The starting design is an antibody Fv that sits against the strands and loops of a CSD domain-containing protein from Schitoviridae, engaging it with both chains.

Target: MTQPQNGTVTWFSKVKGYGFAKVEGIEGDVMVHQSVIAMDGYRFLKPNQEITIVGTEQTDRGLRAVKVEV

Starting design: VH: QVQLVQSGAEVKKPGASVKVSCKASGYTFTNYAIHWVRQAPGQGLEWMGRIRTNDGDTKYAPRLQDRVTMTRDTSTSTVYMELSSLRSEDTAVYYCARGASYTRYYWGQGTTVTVSS VL: DVVMTQSPLSLPVTLGQPASISCKSSQSLLDELGINLLNWFQQRPGQSPRRLIYWASNRDSGVPDRFSGSGSGTDFTLKISRVEAEDVGVYYCMQDKQHPYTFGQGTRLEIK

Co-folded model of the target and the binder:
């Protein structure tokens, strides 16, 4: 069972549908794609928004969030 | 404080194998893939392949695919690259690197492998 | 394989003057998310490579702002606004859009 982690959005592009967050206990940025954001309506985030990261996965280019709760 | 520390220099004869280690510290080892890049004397950089440290999945450059094997040991945070059937053109400095596009790229100090008869 | 072609291969520059390096790829490096998967590395004499730029135009942490990257698709440029003595070395572009990842031939920057 994946423990939720606190994150703070660095930036997010509404047009491209992705951005990055700093996550507690993780060195480096974590990529957040709009498809993993648990919210109603149009999925996007704002700079400095506090979010909850539930799971991360490794890619060739870095870490990506599996699920984000706002 | 992210560090990638590689094993020492190797001298090998043609036809032998070499296994270079890369020990990672300062971060969660299973979060990032490790890439291997080599550089022959006076030449440019050649990507050899990468290993995902969480599941051990590998991708190798096609030119090397038949001779290269990459493994990892999560208990020691170490990646290994083994190159078999060595030839003189395999003489190079071999680097491990943590390749994340939006985080800092960290490189090992390099391991010189010399193949000579 | 994606072929990466740099020009010039040798770049003598007077201290304090700008420098510009071109990198062209045989295929578009633009991914499905709109990201140009093009990197620039610097290798000083006797040292491991160091990434300067990722995604064509983003500076890595700790890279001086005199370094900048631009371009999209197949044509990319690294610029140094004012060359310093510590900038001597070889510069490589590299694509990480598809395997095998490939580097340009390198551009040797030297002070004349």
């Amino acid at each position: 069972m994946t423990q939720p982690q606190n994150g703070t959005v660095t930036w997010f592009s509404k047009v491209k549908g992705y951005g990055f967050a700093k996550v507690e206990g993780i060195e480096g940025d974590v990529m957040v794609h709009q498809s993993v954001i648990a919210m109603d309506g149009y999925r996007f985030l704002k700079p400095n928004q506090e979010i909850t990261i539930v799971g991360t996965e490794q890619t060739d280019r870095g870490l990506r969030a599996v699920k984000v709760e706002v | 404080q992210v560090q990638l520390v590689q094993s020492g220099a190797e001298v090998k004869k043609p036809g032998a194998s070499v296994k270079v280690s890369c020990k990672a510290s300062g971060y969660t080892f299973t979060n990032y893939a490790i890439h291997w890049v080599r550089q022959a004397p006076g030449q440019g950089l050649e990507w050899m392949g990468r290993i995902r440290t969480n599941d051990g999945d590998t991708k190798y450059a096609p030119r090397l695919q038949d001779r290269v094997t990459m493994t990892r040991d999560t208990s020691t945070s170490t990646v290994y690259m083994e190159l078999s059937s060595l030839r003189s053109e395999d003489t190079a400095v071999y680097y491990c690197a943590r390749g994340a596009s939006y985080t800092r790229y960290y490189w090992g100090q390099g391991t010189t492998v010399t193949v000579s008869s | 394989d994606v072929v990466m072609t740099q020009s010039p291969l040798s770049l003598p520059v007077t201290l304090g003057q700008p420098a510009s390096i071109s990198c062209k790829s045989s295929q578009s490096l633009l991914d499905e998310l709109g990201i140009n998967l093009l990197n620039w590395f610097q290798q000083r004499p006797g040292q491991s490579p160091r990434r300067l730029i990722y995604w064509a135009s983003n500076r890595d942490s700790g890279v001086p702002d005199r370094f900048s990257g631009s371009g999209s698709g197949t044509d990319f440029t690294l610029k140094i606004s004012r060359v310093e003595a510590e900038d001597v070395g070889v510069y490589y572009c590299m694509q990480d859009k598809q395997h095998p990842y490939t580097f340009g031939q390198g551009t040797r920057l030297e002070i004349k």

All structures and effects described here are computed predictions, untested by experiment. Binder residues carry the prefix H: (heavy) or L: (light), target residues carry none, and numbering is sequential along each chain.

The interface centres on the target segment from Q58 to L63. CDR-H1 and CDR-H2 hydrogen-bond to Q58, while D60 forms salt bridges with H:R50 and H:R52 and hydrogen bonds with L:H99 and L:Y101. R61 lies among H:S101, L:L37 and L:D96. Elsewhere, H:R98 pairs with E27, and L:W55 covers the aromatic residues Y18 and F20.

Design 1 changes T to K at position H:30 and T to H at position H:103. With these edits introduced, predicted affinity holds about steady. The bond from H:30 in CDR-H1 to Q58 involves backbone and survives the exchange. In CDR-H3, the histidine gains hydrogen bonds to the D29 and L63 backbones, but the bonds from H:A33 to Q58 and from L:H99 to D60 disappear. Gains and losses may cancel, and the start remains the template for further edits.

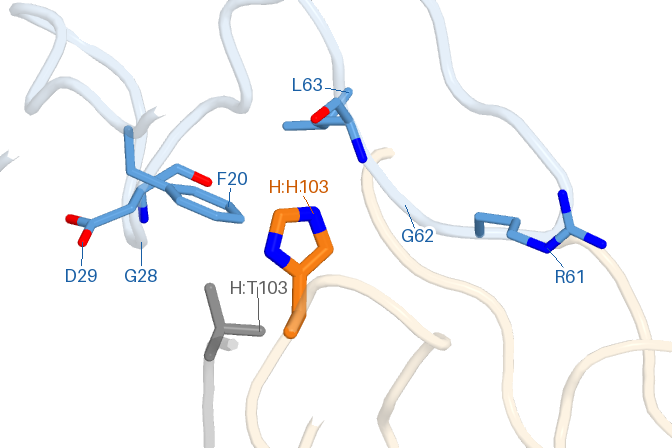
T to H at position H:103 near D29, G62 and L63, with the old side chain gray, the new one orange and target residues blue. Only one of the repeated predictions is pictured each time, with dashes for its possible hydrogen bonds; the text goes by what most predictions agree on, which may be fewer bonds.

Design 2 changes R to K at position H:52 and S to G at position H:101. With both installed, the Fv is expected to prove a roughly equivalent binder. In CDR-H2, lysine trades the D60 salt bridge for packing against Q58 and T59. In CDR-H3, glycine gives up serine's packing and backbone bond with R61. The new packing may offset these losses, and neither edit is kept.

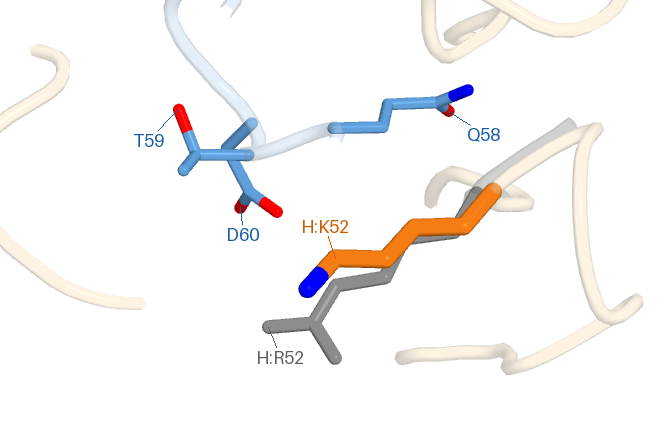
R to K at position H:52, with Q58, T59 and D60.

Design 3 changes A to R at position H:100 and K to H at position L:97. The predicted effect is much weaker binding. No reliable pose emerges, so the new contacts are unknown. In the template, H:A100 of CDR-H3 grazes R61 and G62, while L:K97 of CDR-L3 has no lasting contact. A long cation beside R61 could bring crowding and repulsion, although the edits cannot be separated.

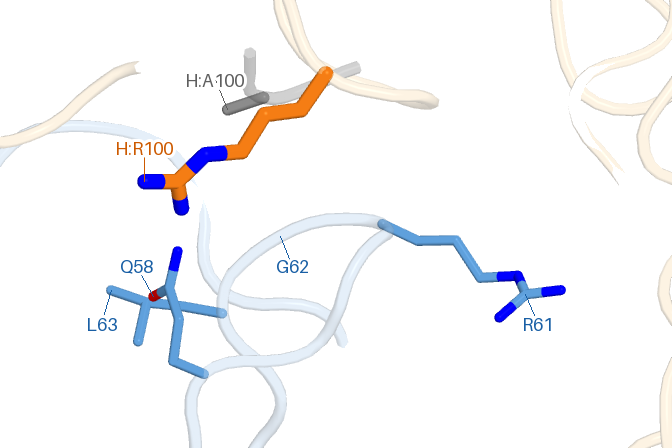
A to R at position H:100, with Q58, R61, G62 and L63.

Design 4 changes N to D at position H:31 and Y to H at position H:106. Incorporating the pair is predicted to boost affinity, and this becomes the template. The CDR-H1 aspartate still rests against L63 and adds a backbone hydrogen bond to Q58, whereas the CDR-H3 histidine loses tyrosine's bond to E27. A firmer hold on Q58 plausibly outweighs that loss, but neither edit is examined alone.

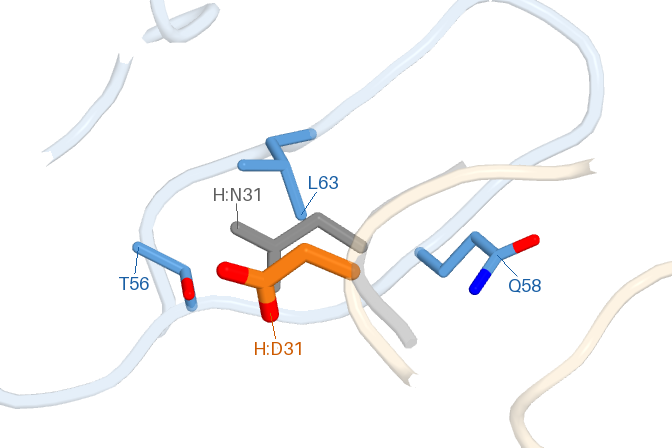
N to D at position H:31, with T56, Q58 and L63.

Design 5 changes T to W at position H:30 and D to Q at position L:31. With these introduced, modelled affinity falls sharply. The threonine has a backbone bond to Q58, and the CDR-L1 aspartate sits at the fringe of R61, but their replacements cannot be placed with confidence. Since lysine is tolerated at H:30 in design 1, the cause may be the broad indole ring, the loss of negative charge near R61, or both.

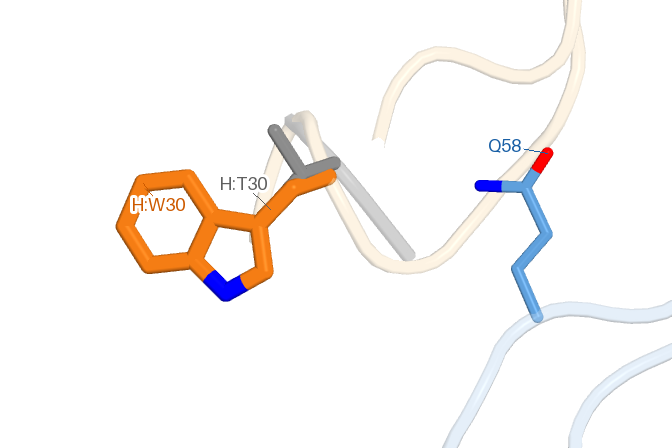
T to W at position H:30, beside Q58.

Design 6 changes L to W at position L:37 and K to D at position L:97. With both installed, the Fv is predicted to be a far inferior binder. The CDR-L1 leucine packs against R61, which the lysine only brushes, and the variant yields no dependable complex. Tryptophan may overfill the space around R61, though the charge reversal could also contribute.

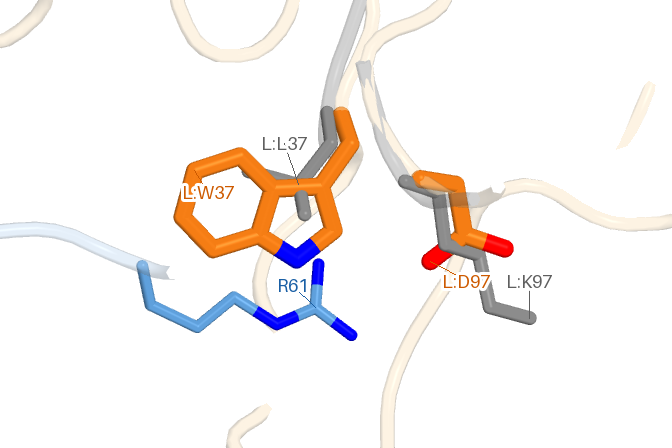
L to W at position L:37 and K to D at position L:97 near R61, with the variant laid onto the template's pose.

Design 7 changes S to G at position H:101 and R to H at position H:104, both in CDR-H3. The expected effect is that binding gets weaker. Glycine loses serine's packing on R61, and histidine loses arginine's marginal contact with E27. The same glycine appears in design 2 without net cost, so either its partner there compensates or the positive charge near E27 matters here.

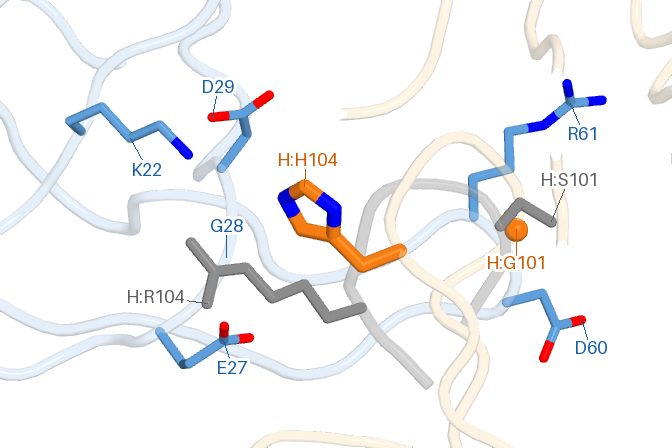
S to G at position H:101 and R to H at position H:104, with E27, D29, D60 and R61.

Design 8 changes Y to W at position L:54 and D to W at position L:96. Incorporating these is predicted to reduce affinity. The framework tryptophan at L:54 newly reaches F20, while the one in CDR-L3 exchanges a faint contact with R61 for a faint one with D60. Replacing an acid near R61 with a bulky ring may cost more than the aromatic packing returns.

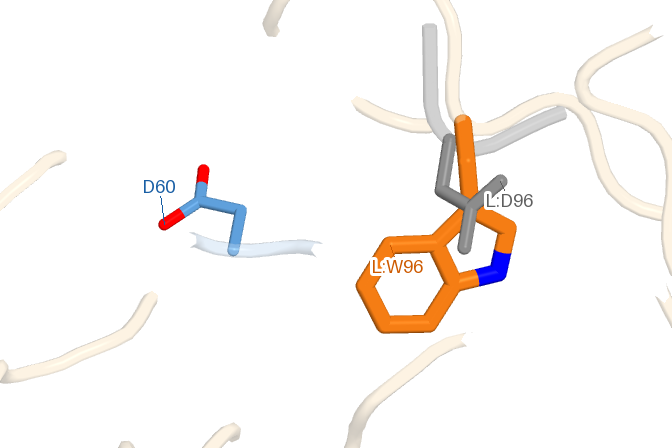
D to W at position L:96 beside D60, with the old binder laid onto the new pose.

Design 9 changes Y to N at position H:102 and D to Y at position L:96. With these introduced, computed affinity drops steeply. In the template, H:Y102 of CDR-H3 lies against F20 and R61 and shares a backbone bond with the latter. The variant has no trustworthy pose. Asparagine may be too short to cover F20, and an aromatic ring again displaces the acid near R61.

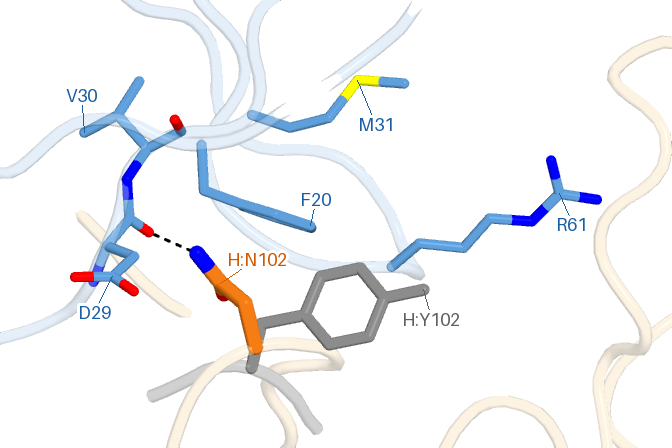
Y to N at position H:102, with F20, D29, M31 and R61.

Design 10 changes A to T at position H:100 and Y to I at position H:102. With both installed, the Fv is expected to be an inferior binder. Threonine, like alanine, makes only glancing contact. Isoleucine packs against F20 and D29 but lacks tyrosine's contacts with R61, and H:S101 loses its packing there too. Two β-branched residues may make it harder for CDR-H3 to fit around R61.

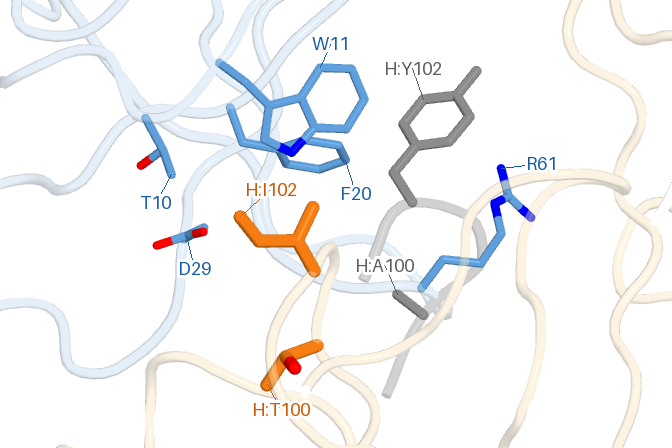
Y to I at position H:102 and A to T at position H:100 near F20, D29 and R61, with the old binder laid onto the new pose.

Design 11 changes R to D at position H:52 and L to A at position L:33. The predicted effect is weaker binding. The aspartate packs against Q58, which arginine only skims in this template, but H:D31 loses its bond to that residue. In CDR-L1, alanine forfeits leucine's contact with Y18. Reduced hydrophobic cover and an added acid near D60 are both plausible causes.

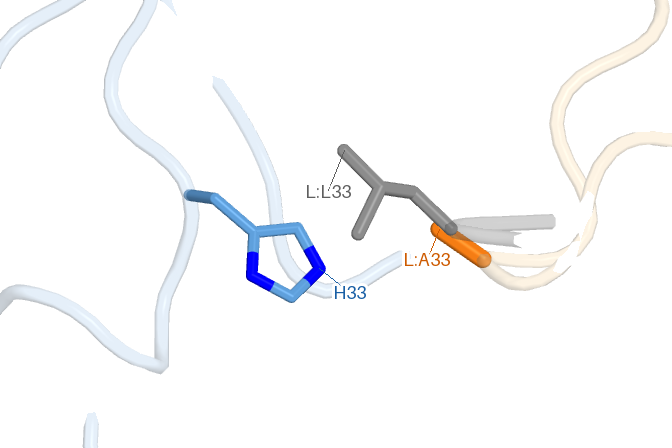
L to A at position L:33 beside the target's H33, with the old binder laid onto the new pose.

Design 12 changes R to K at position H:52 and Y to E at position H:102. Incorporating them raises predicted affinity, and both pass into the template. Lysine packs against T59, and glutamate against F20 and D29. Contacts also appear from H:H35 to D60, from H:S101 to the R61 backbone and from L:Y54 to F20. The glutamate's proximity to the like-charged D29 should be unfavourable, so the gain may reflect this wider resettling.

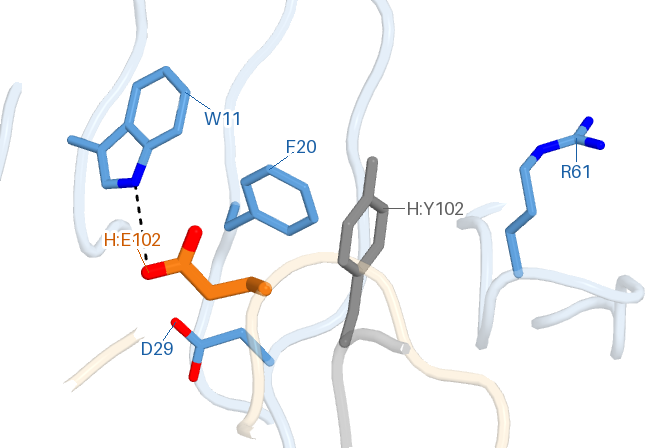
Y to E at position H:102, with W11, F20, D29 and R61.

Design 13 changes T to P at position H:103 and H to Y at position H:106. With these introduced, modelled affinity rises, and the template takes both. Proline gives up threonine's packing on G28, and the restored tyrosine scarcely reaches E27, so their own contacts explain little. However, the neighbouring H:E102 gains a backbone-to-backbone bond with D29, suggesting that proline may hold the loop in a suitable shape.

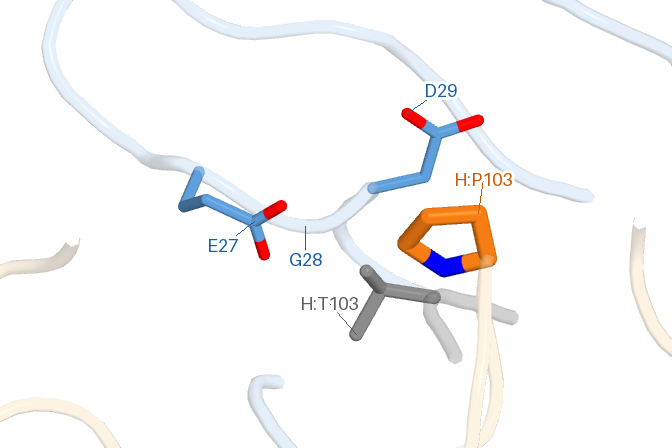
T to P at position H:103, with E27, G28 and D29.

Design 14 changes L to P at position L:33 and Y to F at position L:101. With both installed, the Fv is predicted to prove a much poorer binder. In CDR-L3, phenylalanine still touches D60 but has no hydroxyl to bond with it. Proline replaces packing on the target's H33 with a backbone bond. The heavy chain also loses contacts with E27 and G28, which suggests a shift across the interface.

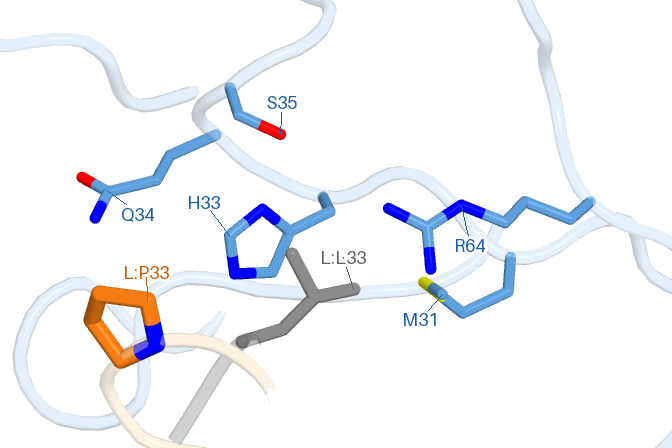
L to P at position L:33, with the target's M31, H33 and R64.

Design 15 changes N to D at position H:54 and Y to W at position L:101. The expected effect is that binding gets far weaker. The CDR-H2 aspartate keeps the packing on Q58, though it adds a charge. Tryptophan contacts both D60 and R61, yet the hydrogen bond to D60 is lost, as is the packing of H:H35 there. Together with design 14, this implicates the tyrosine hydroxyl without isolating it.

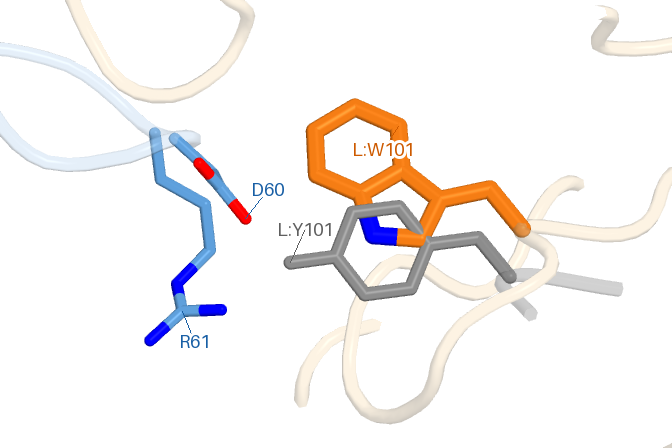
Y to W at position L:101, with D60 and R61.

The best overall is design 13, which differs from the start by H:D31, H:K52, H:E102 and H:P103. It is predicted to bind far better than the start, with moderate confidence in the modelled interface.

Final design: VH: QVQLVQSGAEVKKPGASVKVSCKASGYTFTDYAIHWVRQAPGQGLEWMGRIKTNDGDTKYAPRLQDRVTMTRDTSTSTVYMELSSLRSEDTAVYYCARGASEPRYYWGQGTTVTVSS VL: DVVMTQSPLSLPVTLGQPASISCKSSQSLLDELGINLLNWFQQRPGQSPRRLIYWASNRDSGVPDRFSGSGSGTDFTLKISRVEAEDVGVYYCMQDKQHPYTFGQGTRLEIK

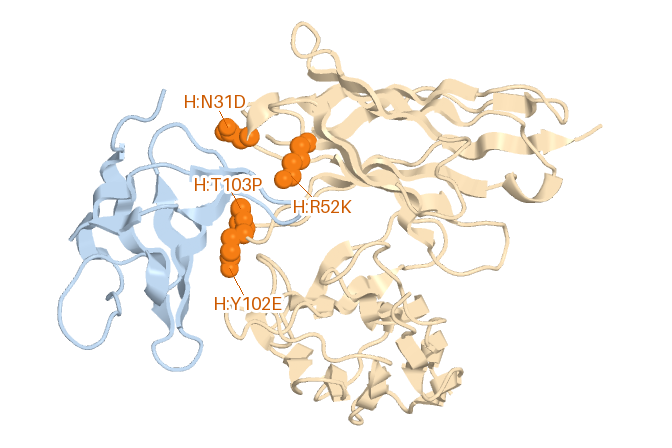
The final complex, with the target pale blue, the binder pale orange and side chains that differ from the start as orange spheres.

The predictions favor a binder that surrounds the segment from Q58 to L63. Q58 takes backbone hydrogen bonds from H:T30, H:D31, H:A33 and H:T53. D60 is best served by a cation at H:50 and hydrogen-bonding partners at H:35, L:99 and especially L:101, where tyrosine is preferred. Around R61, the favored arrangement is small residues at H:100 and H:101, leucine at L:37 and aspartate at L:96. On the flanks, H:R98 pairs with E27, aromatic rings at L:54 and L:55 cover the Y18 and F20 patch, and glutamate at H:102 followed by proline lies along D29.

The predictions disfavor added bulk around R61, loss of the L:101 hydroxyl and replacement of the leucine at L:33. Each of these preferences is inferred from paired edits.